# Reading the interface between a minibinder and MoaE

The target is the molybdenum cofactor biosynthesis protein MoaE from an unclassified Candidatus Bathyarchaeota: MTTNAGVHEKGTFSISELINNAKRSKDYEKTGAIALFIGVTRGETLEGEKVQKLTLEAYEEKANEVLSKICDDLSQKPGIVDVQIHHLLGEFNIGEDIVYVSVAGSQRTDVFPVLREAVERYKNEAPVFKKEHVINTKGSVSEYWVSEKDKKSHKHNDEDFRG

The starting design is a minibinder of 81 residues: PSPRYSRQMEYLLLWLEMQSAGGKPENRRAAQRFIDDAAAGGAFDPARELERAEAAREEVRDDPVVVDALETIAQANRENL

Modelled complex:
């Protein structure tokens, strides 16, 4: 079984590997376009808080399974040669890459819709979670866990420890 | 139970909420009840949560996504007995 998806500790998977994987895919000679999405650690939350760093964790075996299924499903779309999703785990500074998505296909009109769907699906389906270490507008430091999709968990700042 | 297990449970509860959001009202209610009961209990107990996850899984009808999330929770707890 070919593994073209998964979660990786920071530093153990690179964008060069992503590109090389795509070029080694079955039927690569049919490829006319490769599109990439690179998720990057943003310096602020969607609410405007300043981000100092991110911590990313996952329930790893299920995350690998879910990401692989997304890639397998989308690889069946017309004109698609290869779909990859690789999510990094660990601690990340502003500006560092956290996820790579690659779609190779016959032409851009096949590729772009599939890239968008791959990104939406991994954000909604995979058990990957981030802890944002932020400074609010009053200068107070807080941290809270969220999914890749916005959630109400923000109200658990600084107090949500169970260990 | 370790701090790692407790963190994993918090993630899996959030993930269950995500997976149930598009489901039928009765399945969403079953998932939300599971989540609320876990949140009310303080520290997570693997044996208790395993039993609860198995029961909740059997309440869910026609939603393989929610069933898979509850089975994943059950398996995580089984691994921490």
């Amino acid at each position: 079984m070919t593994t073209n998806a998964g979660v990786h500790e920071k530093g153990t998977f690179s964008i060069s590997e992503l590109i090389n994987n795509a070029k080694r895919s079955k039927d690569y000679e049919k490829t006319g376009a490769i599109a990439l999405f690179i998720g990057v650690t943003r310096g602020e939350t969607l609410e405007g808080e300043k981000v100092q760093k991110l911590t990313l964790e996952a329930y790893e075996e299920k995350a690998n399974e879910v990401l692989s299924k997304i890639c397998d499903d989308l690889s069946q779309k017309p004109g698609i040669v290869d779909v990859q999703i690789h999510h990094l785990l660990g601690e990340f500074n502003i500006g560092e890459d956290i996820v790579y998505v690659s779609v190779a296909g016959s032409q851009r009109t096949d590729v772009f819709p599939v890239l968008r769907e791959a990104v939406e699906r991994y954000k909604n389906e995979a058990p990957v979670f981030k802890k944002e270490h932020v400074i609010n507008t009053k200068g107070s430091v807080s941290e809270y866990w969220v999914s890749e999709k916005d959630k109400k968990s923000h109200k658990h700042n600084d107090e949500d420890f169970r260990g | 139970p370790s701090p790692r297990y407790s963190r994993q449970m918090e993630y899996l509860l959030l993930w269950l909420e995500m997976q149930s959001a598009g489901g039928k009202p009765e399945n969403r209610r079953a998932a939300q009840r599971f989540i609320d009961d876990a949140a009310a209990g303080g520290a997570f107990d693997p044996a208790r949560e395993l039993e609860r996850a198995e029961a909740a899984r059997e309440e869910v009808r026609d939603d393989p996504v929610v069933v898979d999330a509850l089975e994943t929770i059950a398996q995580a707890n089984r691994e921490n007995l």

The site on the target combines strand residues (Glu57, Phe129, Trp145), loop residues (Tyr59, Pro127) and helical residues (Lys62, Asn124, Glu125, Ser147), so it offers rings to pack against amid charged and polar groups. The binder meets it with helices 1 and 4.

All structures and binding verdicts here are computed, and none has been checked by experiment. Each variant is built from, and compared with, the best design so far, called the parent.

## 1. Q8E and Y11R

With Q8E and Y11R, the design is predicted to be a poorer binder than the parent. In the parent's helix 1, Gln8 rests against target Tyr59, while Tyr11 hydrogen-bonds to target Glu57 and packs against it, Phe129 and Trp145. The variant cannot be placed on the target with confidence. Putting charges beside aromatic rings may be costly here, but the two effects cannot be separated. Both mutations are dropped.

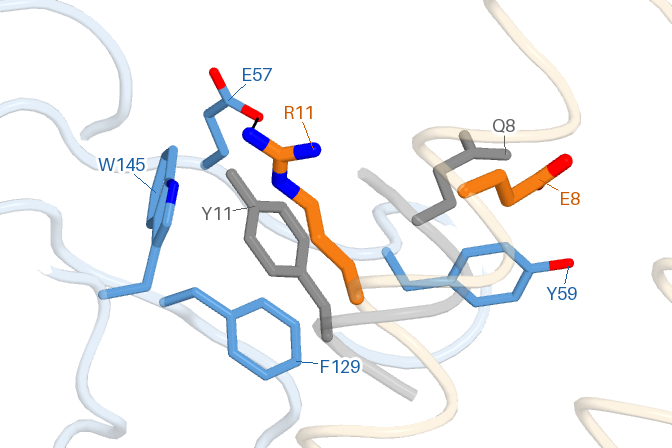
Q8E and Y11R, with old side chains in gray, new ones in orange, and target Glu57, Tyr59, Phe129 and Trp145 in blue. Each close-up shows one of several predicted models, with close polar atoms joined by dashes; the text counts only contacts that most of the models share.

## 2. F44R

F44R makes the design bind no differently in the prediction. Binder Phe44 lies in a loop and only grazes target Arg162, and the arginine replacing it finds no lasting contact. There seems to be little to lose at this position, and the parent stays.

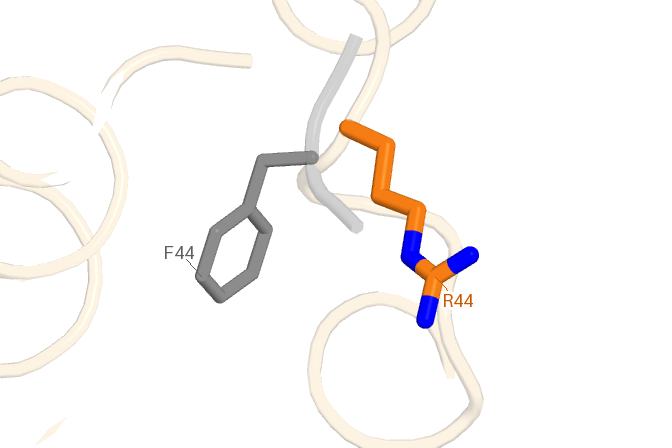
F44R, with the old binder laid onto the new pose and no target residue near enough to draw.

## 3. S6L and F44Y

S6L with F44Y leaves predicted binding essentially unchanged. Position 6 in binder helix 1 has no steady target partner as serine or leucine, and neither does the new Tyr44. The binder shifts on the target and its Glu79 gains a hydrogen bond to target Tyr59, with no evident net benefit. Neither mutation is kept.

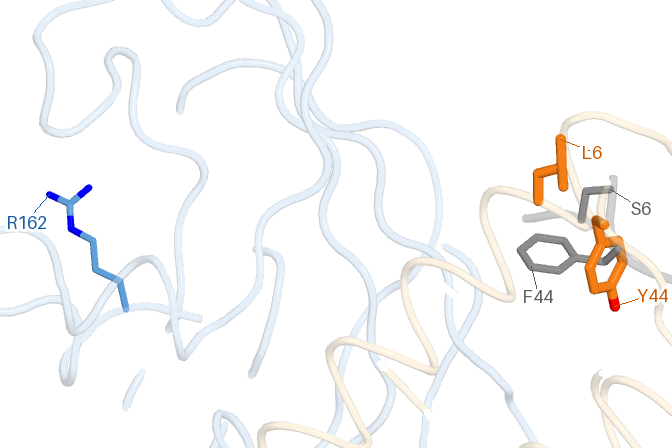
S6L and F44Y, shown with target Arg162.

## 4. Y11L and W15R

Predicted binding strength for the Y11L and W15R variant is far lower than for the parent. Two aromatic residues leave binder helix 1 at once: Tyr11, described above, and Trp15, which lies against target Lys62 and Pro127 and hydrogen-bonds to the backbone of Glu125. No reliable binding arrangement emerges. Arginine can donate hydrogen bonds but probably cannot replace tryptophan's broad nonpolar face, although this pair alone does not show which mutation is responsible. The parent stays.

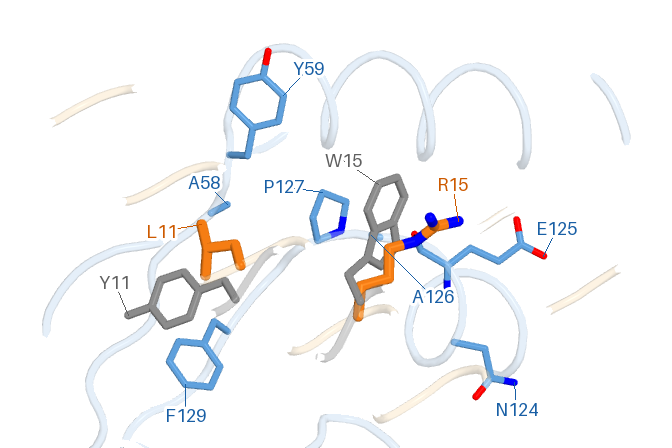
Y11L and W15R among target residues including Tyr59, Glu125, Pro127 and Phe129.

## 5. R7M and D68A

For R7M with D68A, the computed verdict is strongly destabilizing for binding. Binder Arg7, in helix 1, forms a salt bridge with target Glu57 and leans on Trp145. Binder Asp68, in helix 4, pairs with target Lys62, though it also sits near the like-charged Glu65. Neither replacement can form a salt bridge, and that double loss plausibly explains why the variant has no dependable placement. It is discarded.

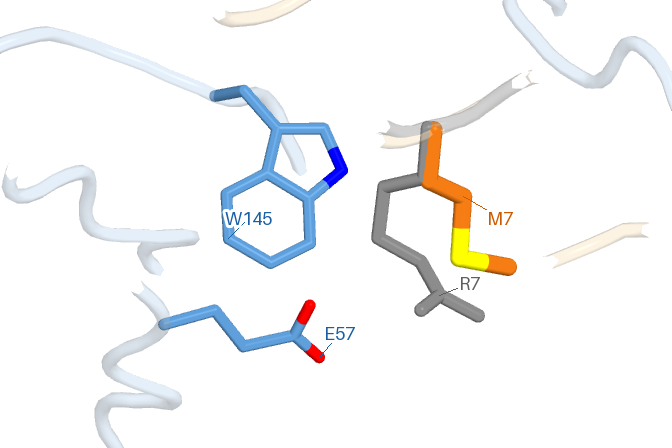
R7M beside target Glu57 and Trp145, with the variant laid onto the earlier design's pose.

## 6. Q19L

With Q19L, the binder is expected to be on par with the parent. Gln19, in binder helix 1, hydrogen-bonds to the backbone of target Asn124, whereas leucine only brushes Asn124 and Glu125. The pose shifts, bringing binder Met18 against target Glu125. Either the hydrogen bond matters little or the new packing offsets its loss. Gln19 is retained.

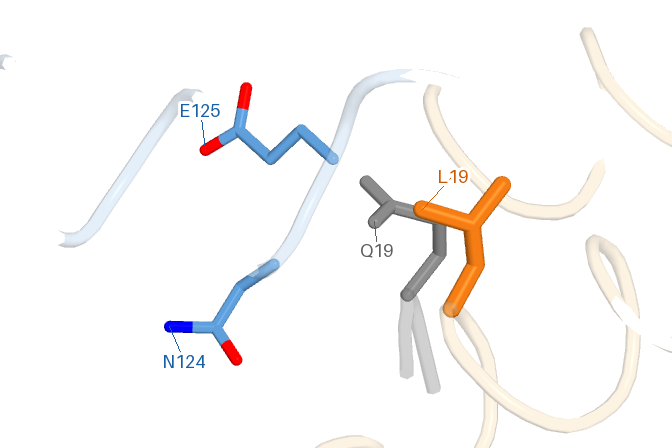
Q19L next to target Asn124 and Glu125.

## 7. W15D and Q19K

W15D and Q19K make the design bind far worse in the prediction. They replace the helix 1 side chains that hydrogen-bond to the target backbone at Glu125 and Asn124, and the variant's position on the target becomes uncertain. Aspartate is short, charged and unable to mimic either tryptophan's packing or its hydrogen-bond donor. Since Q19L is tolerated, losing binder Trp15 is the likelier cause, though lysine may carry its own penalty. Both mutations are dropped.

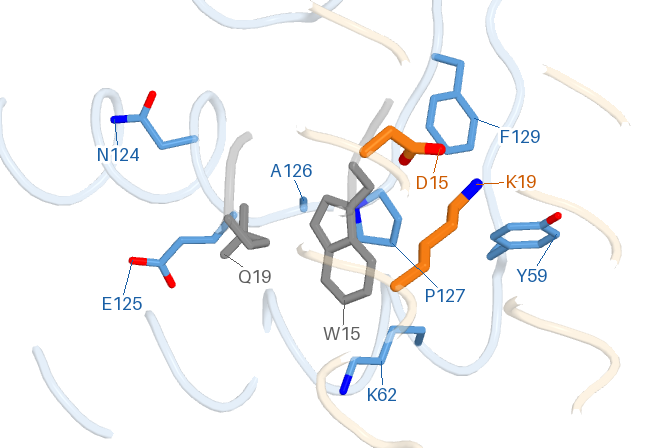
W15D and Q19K with target residues including Lys62, Asn124, Glu125 and Pro127.

## 8. M18R

M18R strengthens predicted binding to the target. Met18, in binder helix 1, packs against target Asn124 and Ser147. Arginine keeps the packing with Asn124 and adds hydrogen bonds to the target backbone at Lys123, Asn124 and Ala126. Its long side chain ends in several donors, which probably suits the carbonyl oxygens where a target helix gives way to a loop. This mutation comes alone, so the gain belongs to it, and the variant becomes the parent.

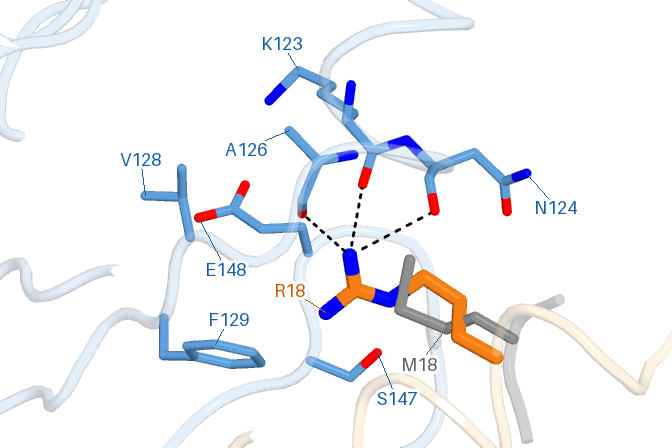
M18R with target residues including Lys123, Asn124, Ala126 and Ser147.

## 9. L12D and T72S

Modelled binding strength for the L12D and T72S variant is far lower than for the parent. Binder Leu12 in helix 1 and Thr72 in helix 4 both press on target Tyr59, and Thr72 also meets target Lys62. The variant yields no trustworthy pose. Aspartate would put a charge into nonpolar packing and serine removes a methyl group, so either or both may spoil the fit around the tyrosine. Neither is kept.

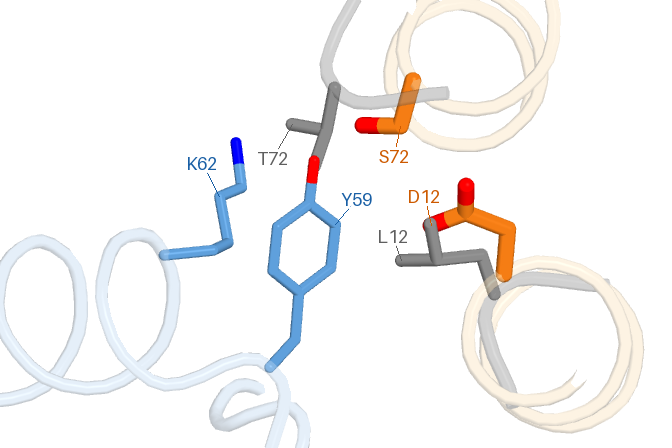
L12D and T72S beside target Tyr59 and Lys62.

## 10. L14M and E79R

With L14M and E79R, the design is predicted to be a better binder than the parent. In the parent's helix 1, Leu14 hardly reaches target Phe129, while the longer, more flexible methionine settles against Phe129 and Ser147. In helix 4, Glu79 only skims target Tyr59, while arginine hydrogen-bonds to it and forms a salt bridge with target Glu61. Closer packing and a complementary charge could each contribute, and both mutations are carried forward.

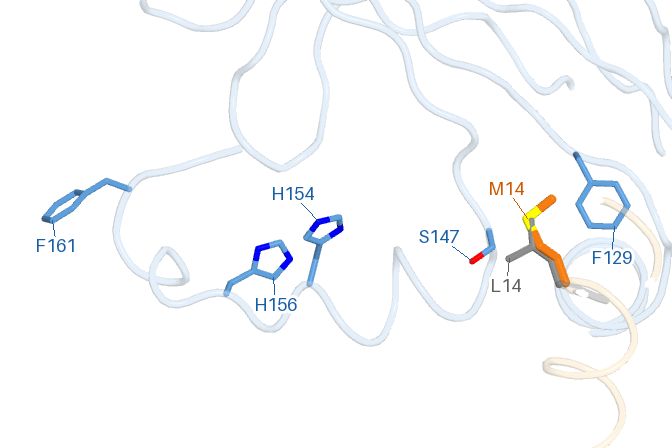
L14M with target residues including Phe129 and Ser147.

## 11. R4P

For R4P, the computed verdict is neutral for binding. Neither side chain holds a target contact. Proline often disrupts helices, but is perhaps tolerated this near the start of binder helix 1. Binder Arg79 loses its hydrogen bond to target Tyr59, which suggests that this bond is not essential. The parent stays.

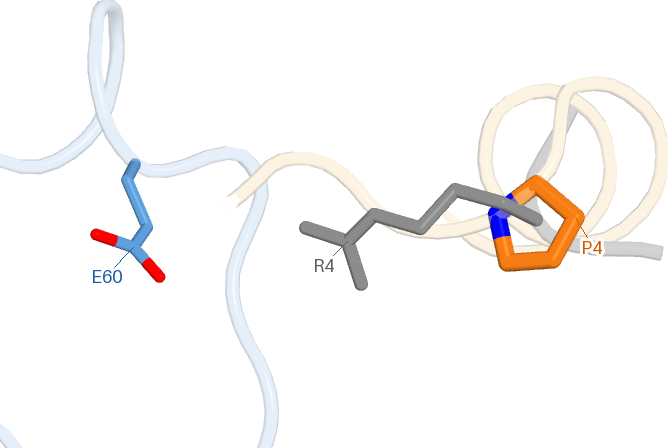
R4P, shown with target Glu60.

## 12. Q8D and W15L

Q8D and W15L make the design bind worse in the prediction. Binder Asp8 still rests on target Tyr59, as glutamine does. Binder Leu15 keeps only target Pro127, giving up tryptophan's packing with Lys62 and Phe129 and its hydrogen bond to the Glu125 backbone. Binder Arg18 and Gln19 pick up backbone hydrogen bonds to target Lys123 and Asn124, respectively, but these apparently fail to compensate. The contacts point to position 15, though a cost from Asp8 cannot be excluded. Both mutations are dropped.

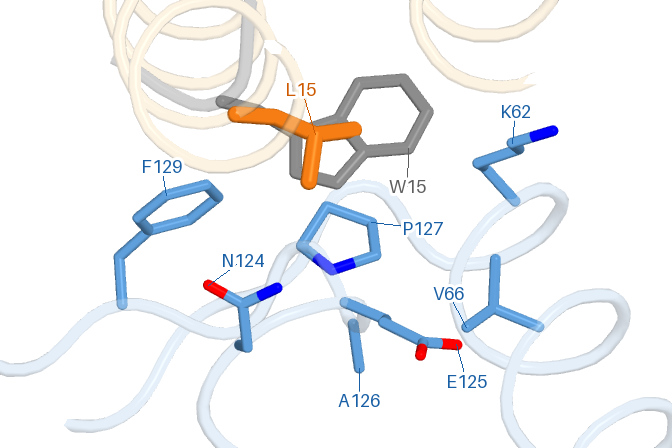
W15L with target residues including Lys62, Glu125, Pro127 and Phe129.

## 13. Y11L and A76L

Y11L with A76L greatly strengthens predicted binding. Binder Leu11 loses tyrosine's hydrogen bond to target Glu57 and its contact with Trp145, but still fits against Glu57, Ala58 and Phe129. In helix 4, Leu76 meets target Tyr59 as alanine does, with more nonpolar surface to offer. Meanwhile, binder Arg18 gains hydrogen bonds to the target backbone at Lys123 and Val128, along with packing against Phe129.

A smaller residue on one helix and a larger one on the other may seat the binder better, but neither can take the credit alone. Y11L also appears in variant 4, so W15R now looks the likelier source of that loss. This variant becomes the parent.

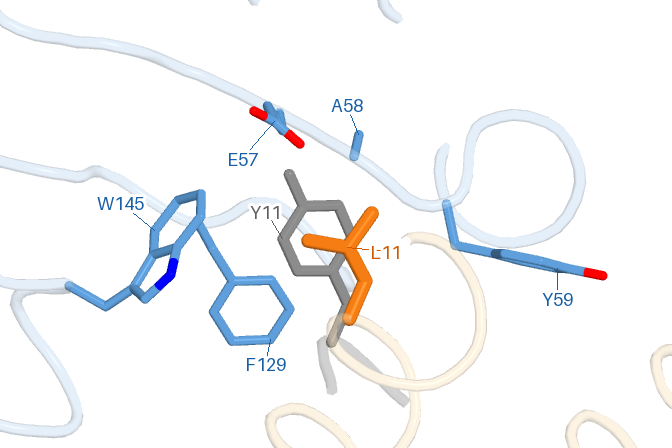
Y11L with target Glu57, Ala58, Tyr59, Phe129 and Trp145.

## 14. R79K

Predicted binding strength for the R79K variant is about level with the parent. Binder Arg79 forms a salt bridge with target Glu61, whereas the shorter lysine makes only glancing contact with Glu61 and Tyr59. A nearby positive charge may be enough, or the bridge may add little. Arg79 is retained.

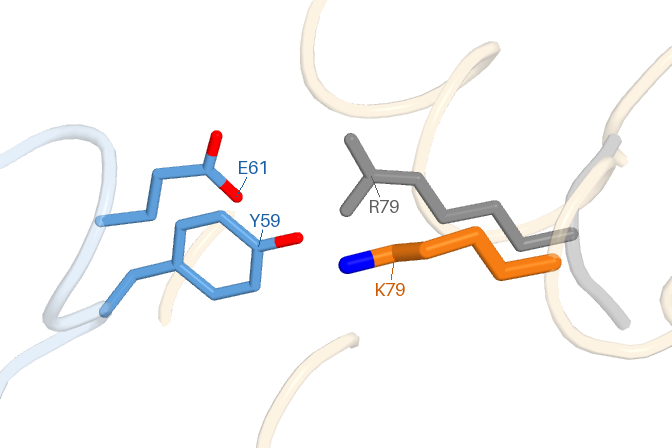
R79K beside target Tyr59 and Glu61.

## 15. E10M

For E10M, the computed verdict is neutral for binding. Glu10, in binder helix 1, has no stable target partner, while methionine reaches target Trp145. The contacts do not explain why this added packing brings no gain. The mutation is not kept.

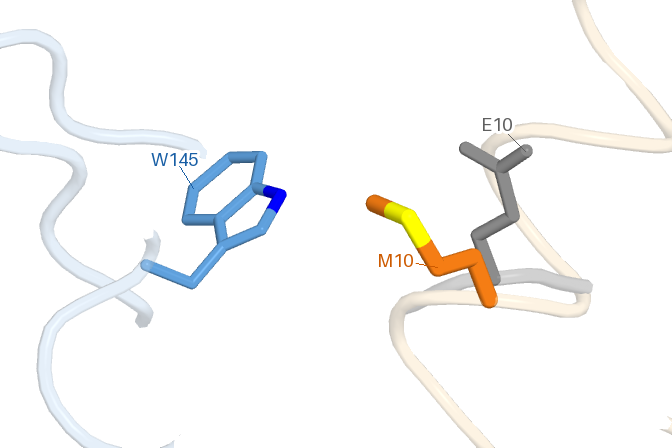
E10M next to target Trp145.

## The best design and what the target favors

Variant 13 is the best overall, and is predicted to bind far better than the start, with a confidently modelled interface. It carries Y11L, L14M, M18R, A76L and E79R.

Final sequence: PSPRYSRQMELLLMWLERQSAGGKPENRRAAQRFIDDAAAGGAFDPARELERAEAAREEVRDDPVVVDALETIAQLNRRNL

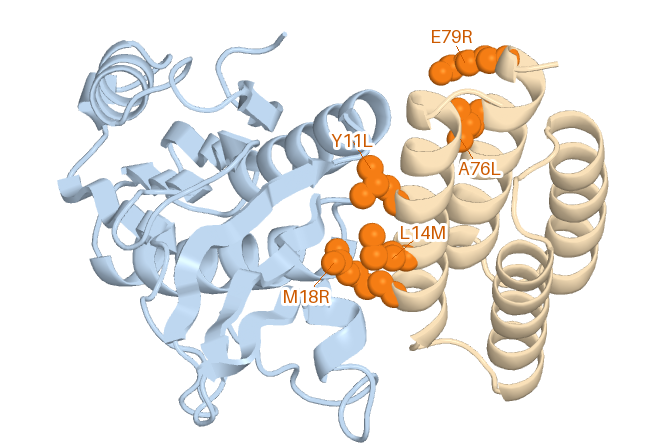
The final complex, with the target in pale blue, the binder in pale orange and side chains that differ from the start as orange spheres.

On binder helix 1, the predictions favor tryptophan at 15, spanning target Lys62, Pro127 and Phe129, and arginine at 18, donating hydrogen bonds to the target backbone between Lys123 and Val128. Arg18 is the only improvement isolated by a single mutation. Leucine at 11 and methionine at 14 supply nonpolar packing against target Phe129.

Around target Tyr59, the favored design sets uncharged side chains from both helices: Gln8, Leu12, Thr72 and Leu76. It also keeps complementary charges, with binder Arg7 facing target Glu57 and binder Asp68 facing target Lys62. Near target Glu61, arginine and lysine serve about equally at binder position 79.

The predictions argue against replacing binder Trp15, putting acidic residues at 8 or 12 or arginine at 11, and removing the charges at 7 and 68 together, although each warning rests on paired mutations. The changes tried at binder positions 4, 6, 10 and 44, like leucine at 19, make little predicted difference.